The target was a DUF1905 domain-containing protein from Nocardioides.

Target sequence: MESAAAGGEPDGGGTWEFEAEPWPYETGSWVFVTLPEDVDEEVRLLSGPRRGFGSVRVEVSCGSSTWSTSVFPSADGFVLPLKAAVRRAELLEVGSPARFTLRLL

Starting nanobody, numbered sequentially rather than by an antibody scheme: QVQLQESGGGLVQAGGSLRLSCTYSGQLYNPEYFGWFRQAPGKERETVATIFTVSWFRQYADAVKGRFTISRDNAKDTVYLEMNSLKPEDTAVYYCASMNMQNAFVMRHNWGQGTQVTVSS

All structures and binding outcomes described here were computed rather than measured.

## Design 1: Tyr33Leu and Gly35Phe

With Tyr33Leu and Gly35Phe in CDR1, the nanobody underperformed the starting design in silico, and neither change was kept. Binder Tyr33 had rested against target Phe53, Phe72 and Pro73 and hydrogen-bonded to the Pro73 backbone, while Gly35 grazed Phe53. The variant could not be placed reliably, perhaps through lost packing or crowding at position 35.

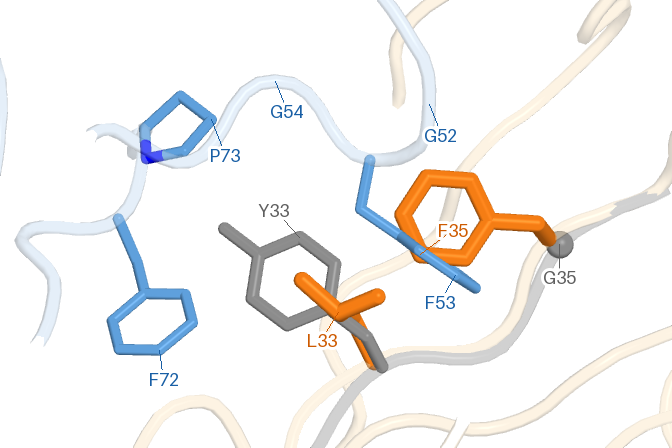
Tyr33Leu and Gly35Phe laid onto the earlier pose near Phe53, Phe72 and Pro73, with old side chains gray, new ones orange and target residues blue. Each close-up shows one of several predicted models, with close polar atoms joined by dashes; only those that persist from model to model count as bonds in the text.

## Design 2: Tyr29Phe and Asn30Asp

The CDR1 changes Tyr29Phe and Asn30Asp raised computed binding, making this the best design so far. Asn30 had made no lasting contact, whereas Asp30 packed against target Tyr25 and hydrogen-bonded to it, despite the nearby negative charge of target Glu26. Binder Pro31 also settled against target Tyr25, Trp30 and Phe32. Better seating of the loop on these rings may explain the gain. Position 29 formed no stable contact in either design, but could have contributed indirectly.

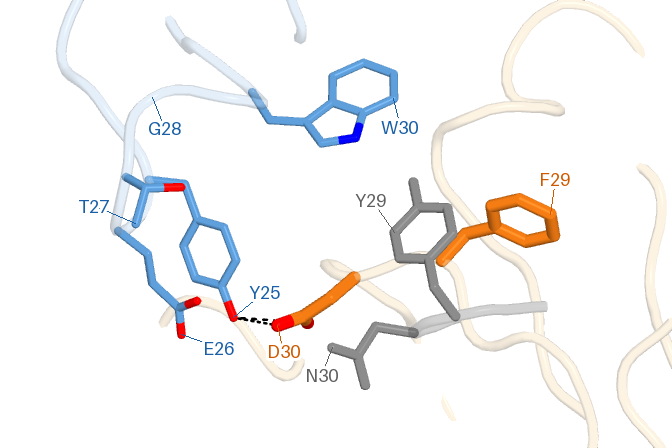
Asn30Asp and Tyr29Phe, shown with target Tyr25, Glu26 and Trp30.

## Design 3: Thr53Val, Ala104Arg and Phe105Arg

Combining Thr53Val in CDR2 with Ala104Arg and Phe105Arg in CDR3 gave a far poorer predicted binder than design 2. Binder Thr53 and Ala104 had touched the target only lightly, but Phe105 had lain against target Trp67, Ser68, Thr69 and Lys83, with a backbone hydrogen bond to Arg57. No dependable complex emerged. Added positive charge near target Arg57 and Lys83 was one possible cause.

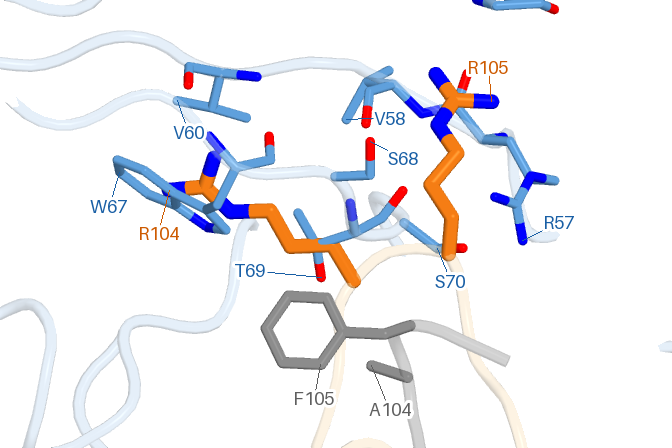
Phe105Arg and Ala104Arg superimposed on the earlier pose, with target Arg57, Trp67, Ser68 and Thr69.

## Design 4: Val54Pro

Computed binding went down from design 2 when Val54Pro was introduced into CDR2. Valine had contacted target Trp23, Tyr25 and Phe32, and proline no longer reached Trp23. Binder Pro31 also lost its packing against target Trp30 and Phe32, suggesting that proline's constrained backbone disturbed how the neighbouring loops shared this aromatic patch.

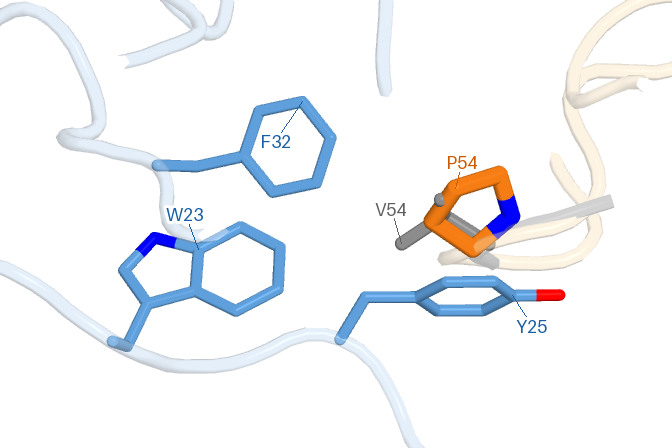
Val54Pro with target Trp23, Tyr25 and Phe32.

## Design 5: Gly35Ile and Ser98Pro

A design carrying Gly35Ile in CDR1 and Ser98Pro in CDR3 greatly underperformed design 2 in silico. Both original residues had only brushed target Phe53, and the variant's position on the target was uncertain. Isoleucine may have needed too much room, or proline may have distorted the base of CDR3.

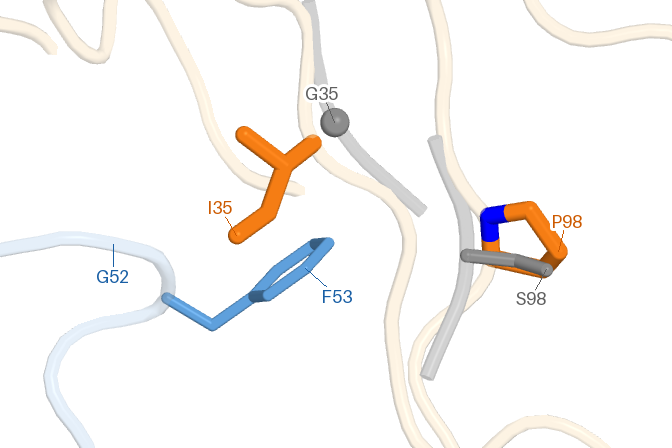
Gly35Ile and Ser98Pro laid onto the earlier pose, with target Gly52 and Phe53.

## Design 6: Ser98Gly

Ser98Gly alone made a poorer predicted binder than design 2. Marginal contact with target Phe53 persisted, but binder Ser55 lost its hydrogen bond to target Ser74, and binder Phe105 its packing against target Lys83. Glycine's flexibility may have loosened the interface from a distance.

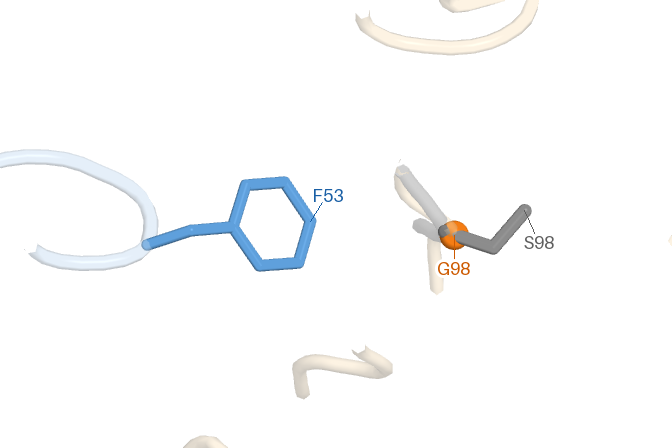
Ser98Gly with target Phe53.

## Design 7: Val54Phe, Ala97Met and Met101Val

Val54Phe in CDR2, with Ala97Met and Met101Val in CDR3, sent computed binding far below that of design 2. Binder Val54 had sat against target Trp23, Tyr25 and Phe32, and binder Met101 against target Trp30, Phe32 and Phe72; Ala97 had skimmed target Phe53. The changes kept these positions hydrophobic but altered their size. Poor shape matching was therefore plausible, although there was no reliable complex in which to check it.

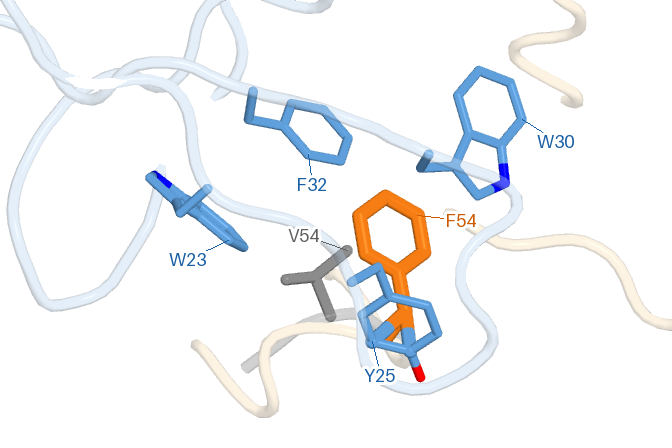
Val54Phe with target Trp23, Tyr25, Trp30 and Phe32.

## Design 8: Phe57Tyr, Met101Asn and Ala104Arg

Together, Phe57Tyr, Met101Asn and Ala104Arg produced a much poorer predicted binder than design 2, with no well-defined placement. In CDR2, Phe57 had covered target Pro73, Ser74 and Ala75. The other changes put polar or charged groups at CDR3 positions near target Phe72, which may have been costly, but their effects could not be separated.

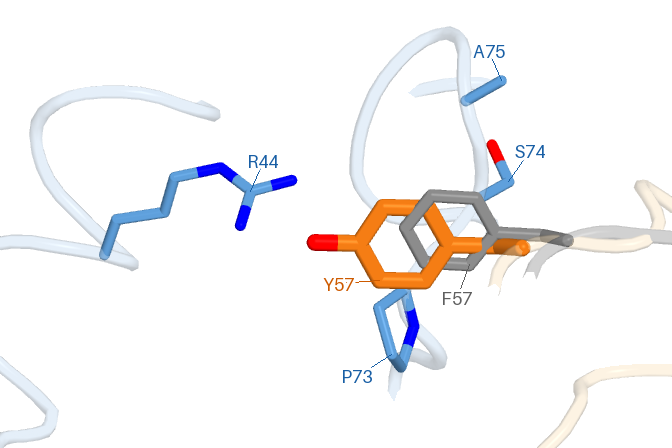
Phe57Tyr with target Pro73, Ser74 and Ala75.

## Design 9: Phe52Arg and Ala104Phe

After Phe52Arg in CDR2 and Ala104Phe in CDR3, computed binding dropped sharply relative to design 2. Binder Phe52 had leaned on target Ser74, while Ala104 lay just within reach of target Thr69, Ser70 and Phe72. The new contacts could not be established. Burying a charge or forcing a ring into a small space could each have been responsible.

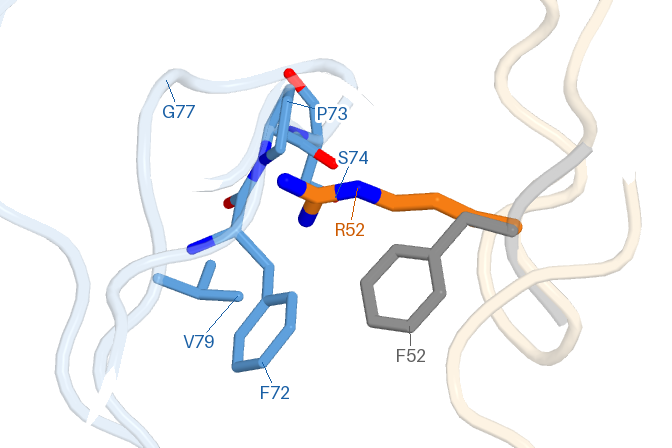
Phe52Arg overlaid on the earlier pose, with target Phe72, Ser74 and Val79.

## Design 10: Phe105Arg

Tested by itself, Phe105Arg underperformed design 2 in silico. Arginine only grazed target Arg57, Ser68 and Thr69, losing both the ring's broad packing and the backbone hydrogen bond to Arg57. This surface appeared to suit an aromatic ring better than a flexible cation. The decline was smaller than in design 3, suggesting that the other changes there had added to the cost.

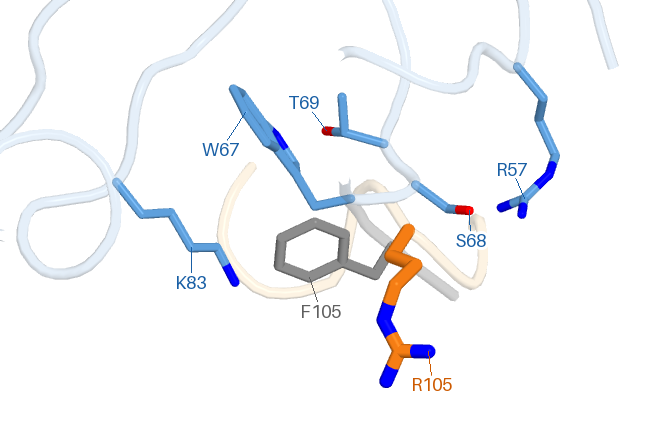
Phe105Arg with target Arg57, Trp67, Ser68, Thr69 and Lys83.

## Design 11: Asp30Arg

Reversing a CDR1 charge with Asp30Arg lowered computed binding compared with design 2. Although arginine could in principle pair with target Glu26, it found no stable partner. The hydrogen bond and packing with target Tyr25 disappeared, as did binder Pro31's contacts with target Tyr25, Trp30 and Phe32. Local fit seemed to matter more here than complementary charge.

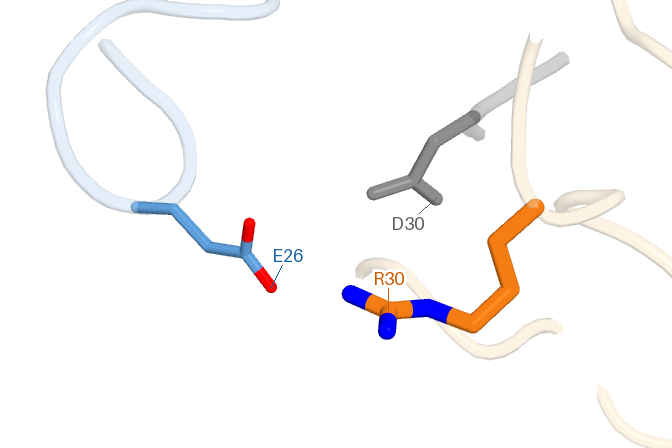
Asp30Arg and target Glu26, with the old binder laid onto the new pose.

## Design 12: Phe52Tyr and Met99Ile

The design with Phe52Tyr in CDR2 and Met99Ile in CDR3 was a far poorer predicted binder than design 2. Binder Phe52 had contacted target Ser74, and Met99 had bridged target Phe53 and Phe72. No trustworthy arrangement was found for the variant. Either the added hydroxyl or isoleucine's shorter, branched shape may have fitted badly.

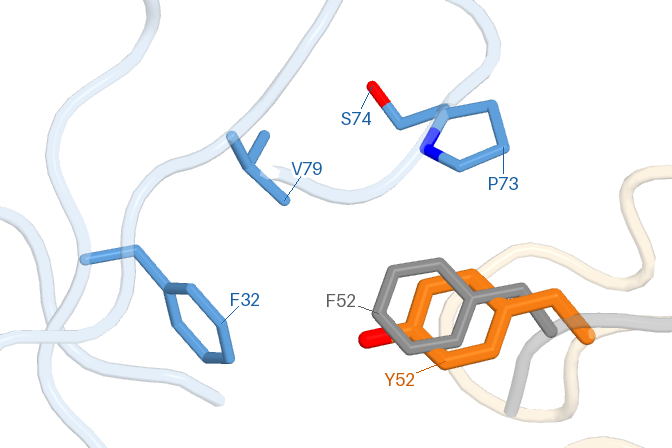
Phe52Tyr with target Phe32, Pro73, Ser74 and Val79.

## Design 13: His109Asp

His109Asp in CDR3 left computed binding essentially unchanged, so design 2 remained the best design so far. Histidine had packed against target Phe53, which aspartate scarcely reached. That contact apparently contributed little, or its loss was offset as binder Asp30 moved away from the like charge of target Glu26.

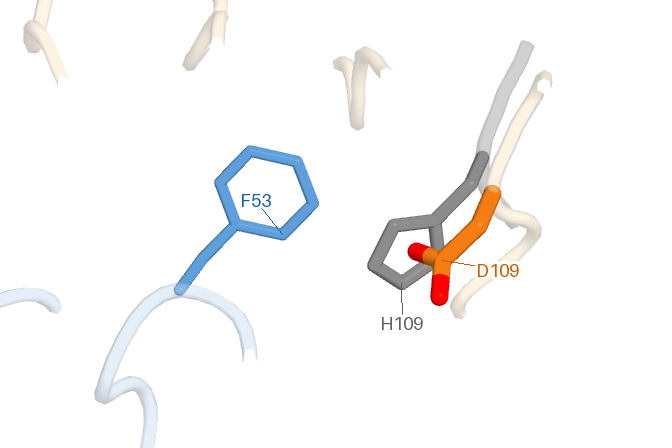
His109Asp with target Phe53.

## Design 14: Met101Ala and Gln102Leu

The adjacent CDR3 changes Met101Ala and Gln102Leu brought computed binding down steeply from design 2 and left the complex unresolved. Binder Met101 had spanned target Trp30, Phe32 and Phe72, whereas Gln102 had only brushed Trp30. Alanine was probably too short to fill the space among those rings, although the leucine may also have contributed.

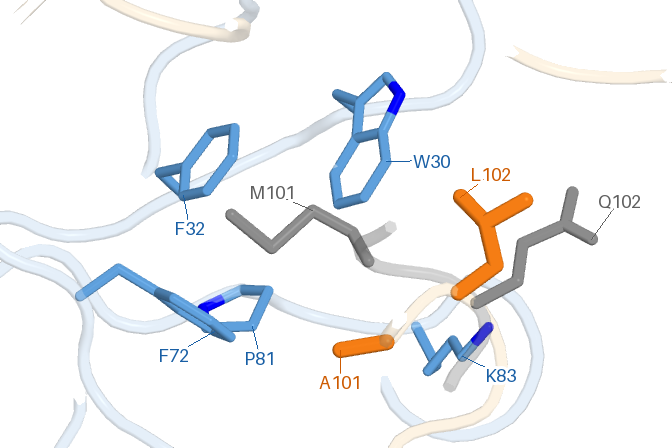
Met101Ala and Gln102Leu with target Trp30, Phe32 and Phe72.

## Design 15: Tyr33Arg

With Tyr33Arg as its only change, the nanobody underperformed design 2 in silico by a wide margin. Tyrosine had packed against target Phe53, Phe72 and Pro73 and hydrogen-bonded to the Pro73 backbone. Arginine yielded no convincing complex, consistent with a penalty for placing a charge in this hydrophobic site.

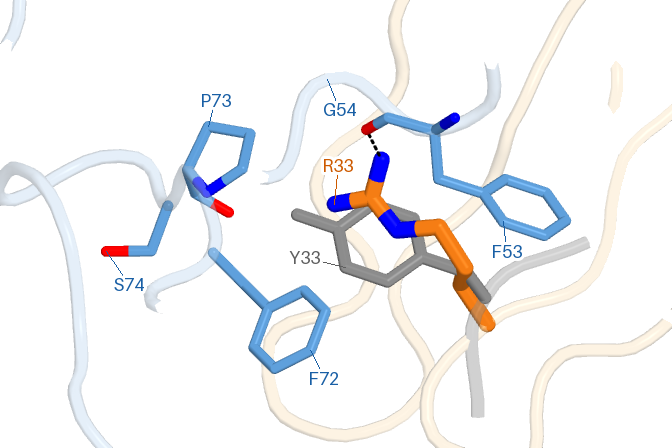
Tyr33Arg with target Phe53, Phe72 and Pro73.

## Design 16: Phe34Leu, Ser55Asp and Phe57Tyr

A design combining Phe34Leu in CDR1 with Ser55Asp and Phe57Tyr in CDR2 outperformed design 2 in silico, and all three changes were carried forward. Where Ser55 had hydrogen-bonded to target Ser74, Asp55 packed against it and bonded to the backbone of target Ala75. Binder Tyr57 preserved the contacts with target Pro73, Ser74 and Ala75, and position 34 stayed at the fringe of target Phe53. Binder Phe105 lost its packing against target Lys83. Carboxylates are good partners for backbone amides, so Asp55 offered a plausible explanation, but it was not tested alone.

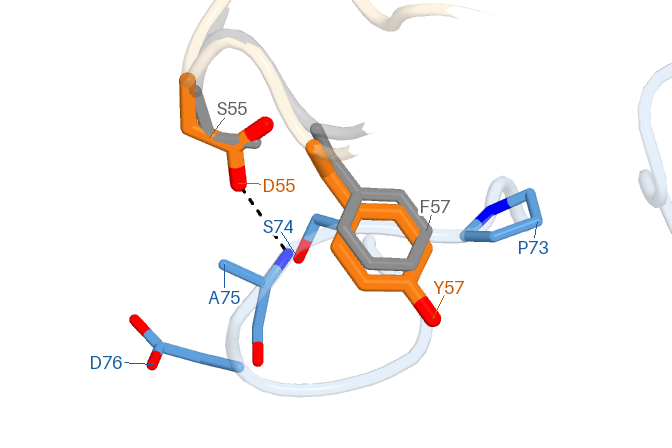
Phe57Tyr and Ser55Asp with target Pro73, Ser74, Ala75 and Asp76.

## Design 17: Tyr33Met

Tyr33Met gave a better predicted binder than design 16 and became part of the best design so far. Methionine retained the packing against target Phe53, Phe72 and Pro73 but gave up the hydrogen bond to the Pro73 backbone, and binder Gln102 stopped packing against target Trp30. These contacts alone did not explain the gain. A flexible, uncharged chain may simply have conformed better to the target's rings.

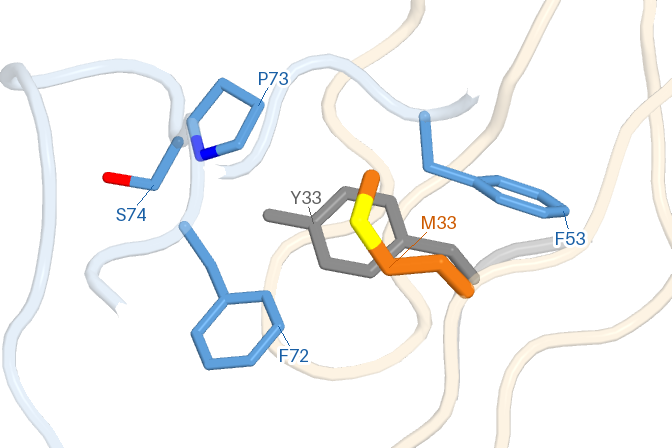
Tyr33Met with target Phe53, Phe72 and Pro73.

## Design 18: Met101Tyr

Computed binding fell below that of design 17 with Met101Tyr. Tyrosine kept contact with target Trp30 and reached Thr69, but lost Phe32 and Phe72. Binder Phe105 also lost its backbone hydrogen bond to target Arg57 and its packing against Thr69, and binder Pro31 parted from target Tyr25. The rigid ring apparently could not follow methionine's path among the aromatic residues.

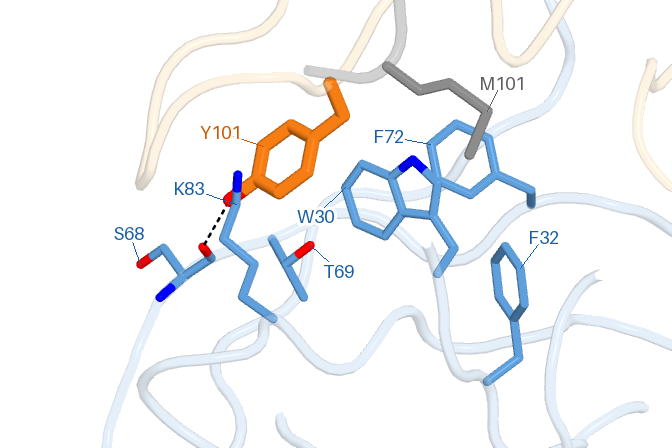
Met101Tyr with target Trp30, Phe32, Thr69 and Phe72.

## Design 19: Gly35Val and Phe52Tyr

Pairing Gly35Val with Phe52Tyr made a much poorer predicted binder than design 17. Binder Gly35 had lightly touched target Phe53, and Phe52 had nestled against target Phe72, Ser74 and Val79. The variant could not be positioned with any certainty. Added bulk at either site may have interfered, as suspected in designs 1, 5 and 12.

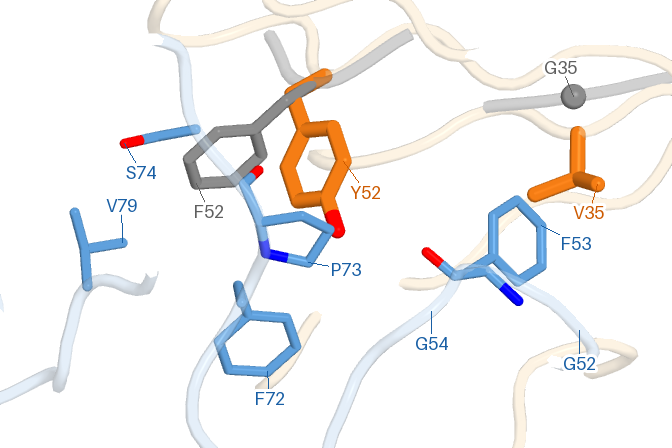
Phe52Tyr and Gly35Val laid onto the earlier pose, with target Phe53, Phe72, Ser74 and Val79.

## What the predictions favored

Design 17 was the best overall, a far better predicted binder than the starting nanobody, with a confidently modelled interface. It carried Tyr29Phe, Asn30Asp, Tyr33Met, Phe34Leu, Ser55Asp and Phe57Tyr.

Final sequence: QVQLQESGGGLVQAGGSLRLSCTYSGQLFDPEMLGWFRQAPGKERETVATIFTVDWYRQYADAVKGRFTISRDNAKDTVYLEMNSLKPEDTAVYYCASMNMQNAFVMRHNWGQGTQVTVSS

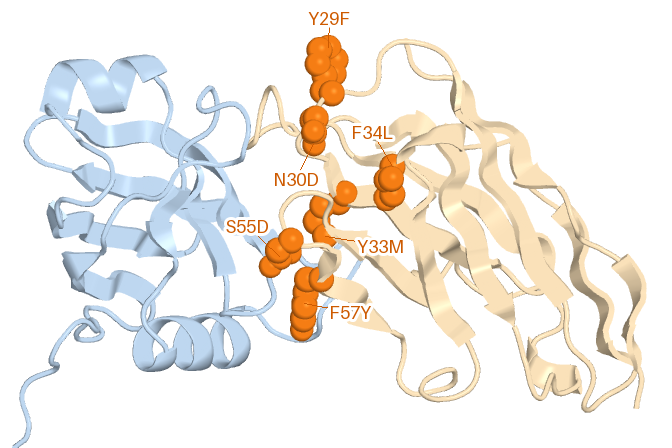
The final complex, with the target pale blue, the binder pale orange and side chains that differ from the start as orange spheres.

The predictions favored uncharged, well-fitted side chains against the target's aromatic residues. Binder Met33 and Met99 shared target Phe53 and Phe72, while binder Met101 reached target Trp30, Phe32 and Phe72. Methionine outperformed tyrosine in silico at both 33 and 101. Compact binder residues, Pro31 and Val54, covered the patch around target Tyr25, and framework Phe37 lay against target Gly52 and Phe53. Aromatic rings suited binder positions 52 and 57, around target Ser74, and position 105, beside target Ser68 and Thr69.

Hydrogen bonds complemented this packing. Binder Asp30 and Asp55, each introduced alongside other changes, bonded to target Tyr25 and the Ala75 backbone, respectively. Binder Thr47 and Gln59 held the target backbone at Gly52 and Phe53, and the backbone of binder Ala104 and Phe105 engaged target Ser70 and Arg57.

Single changes argued against arginine at binder positions 30, 33 and 105, proline at 54 and glycine at 98. Designs that enlarged Gly35 or Ala104, replaced Phe52 or shortened Met101 all had much lower computed binding, although each carried other changes too. On that less direct evidence, the predictions favored keeping 35 and 104 small, phenylalanine at 52, and a long, flexible hydrophobic side chain at 101.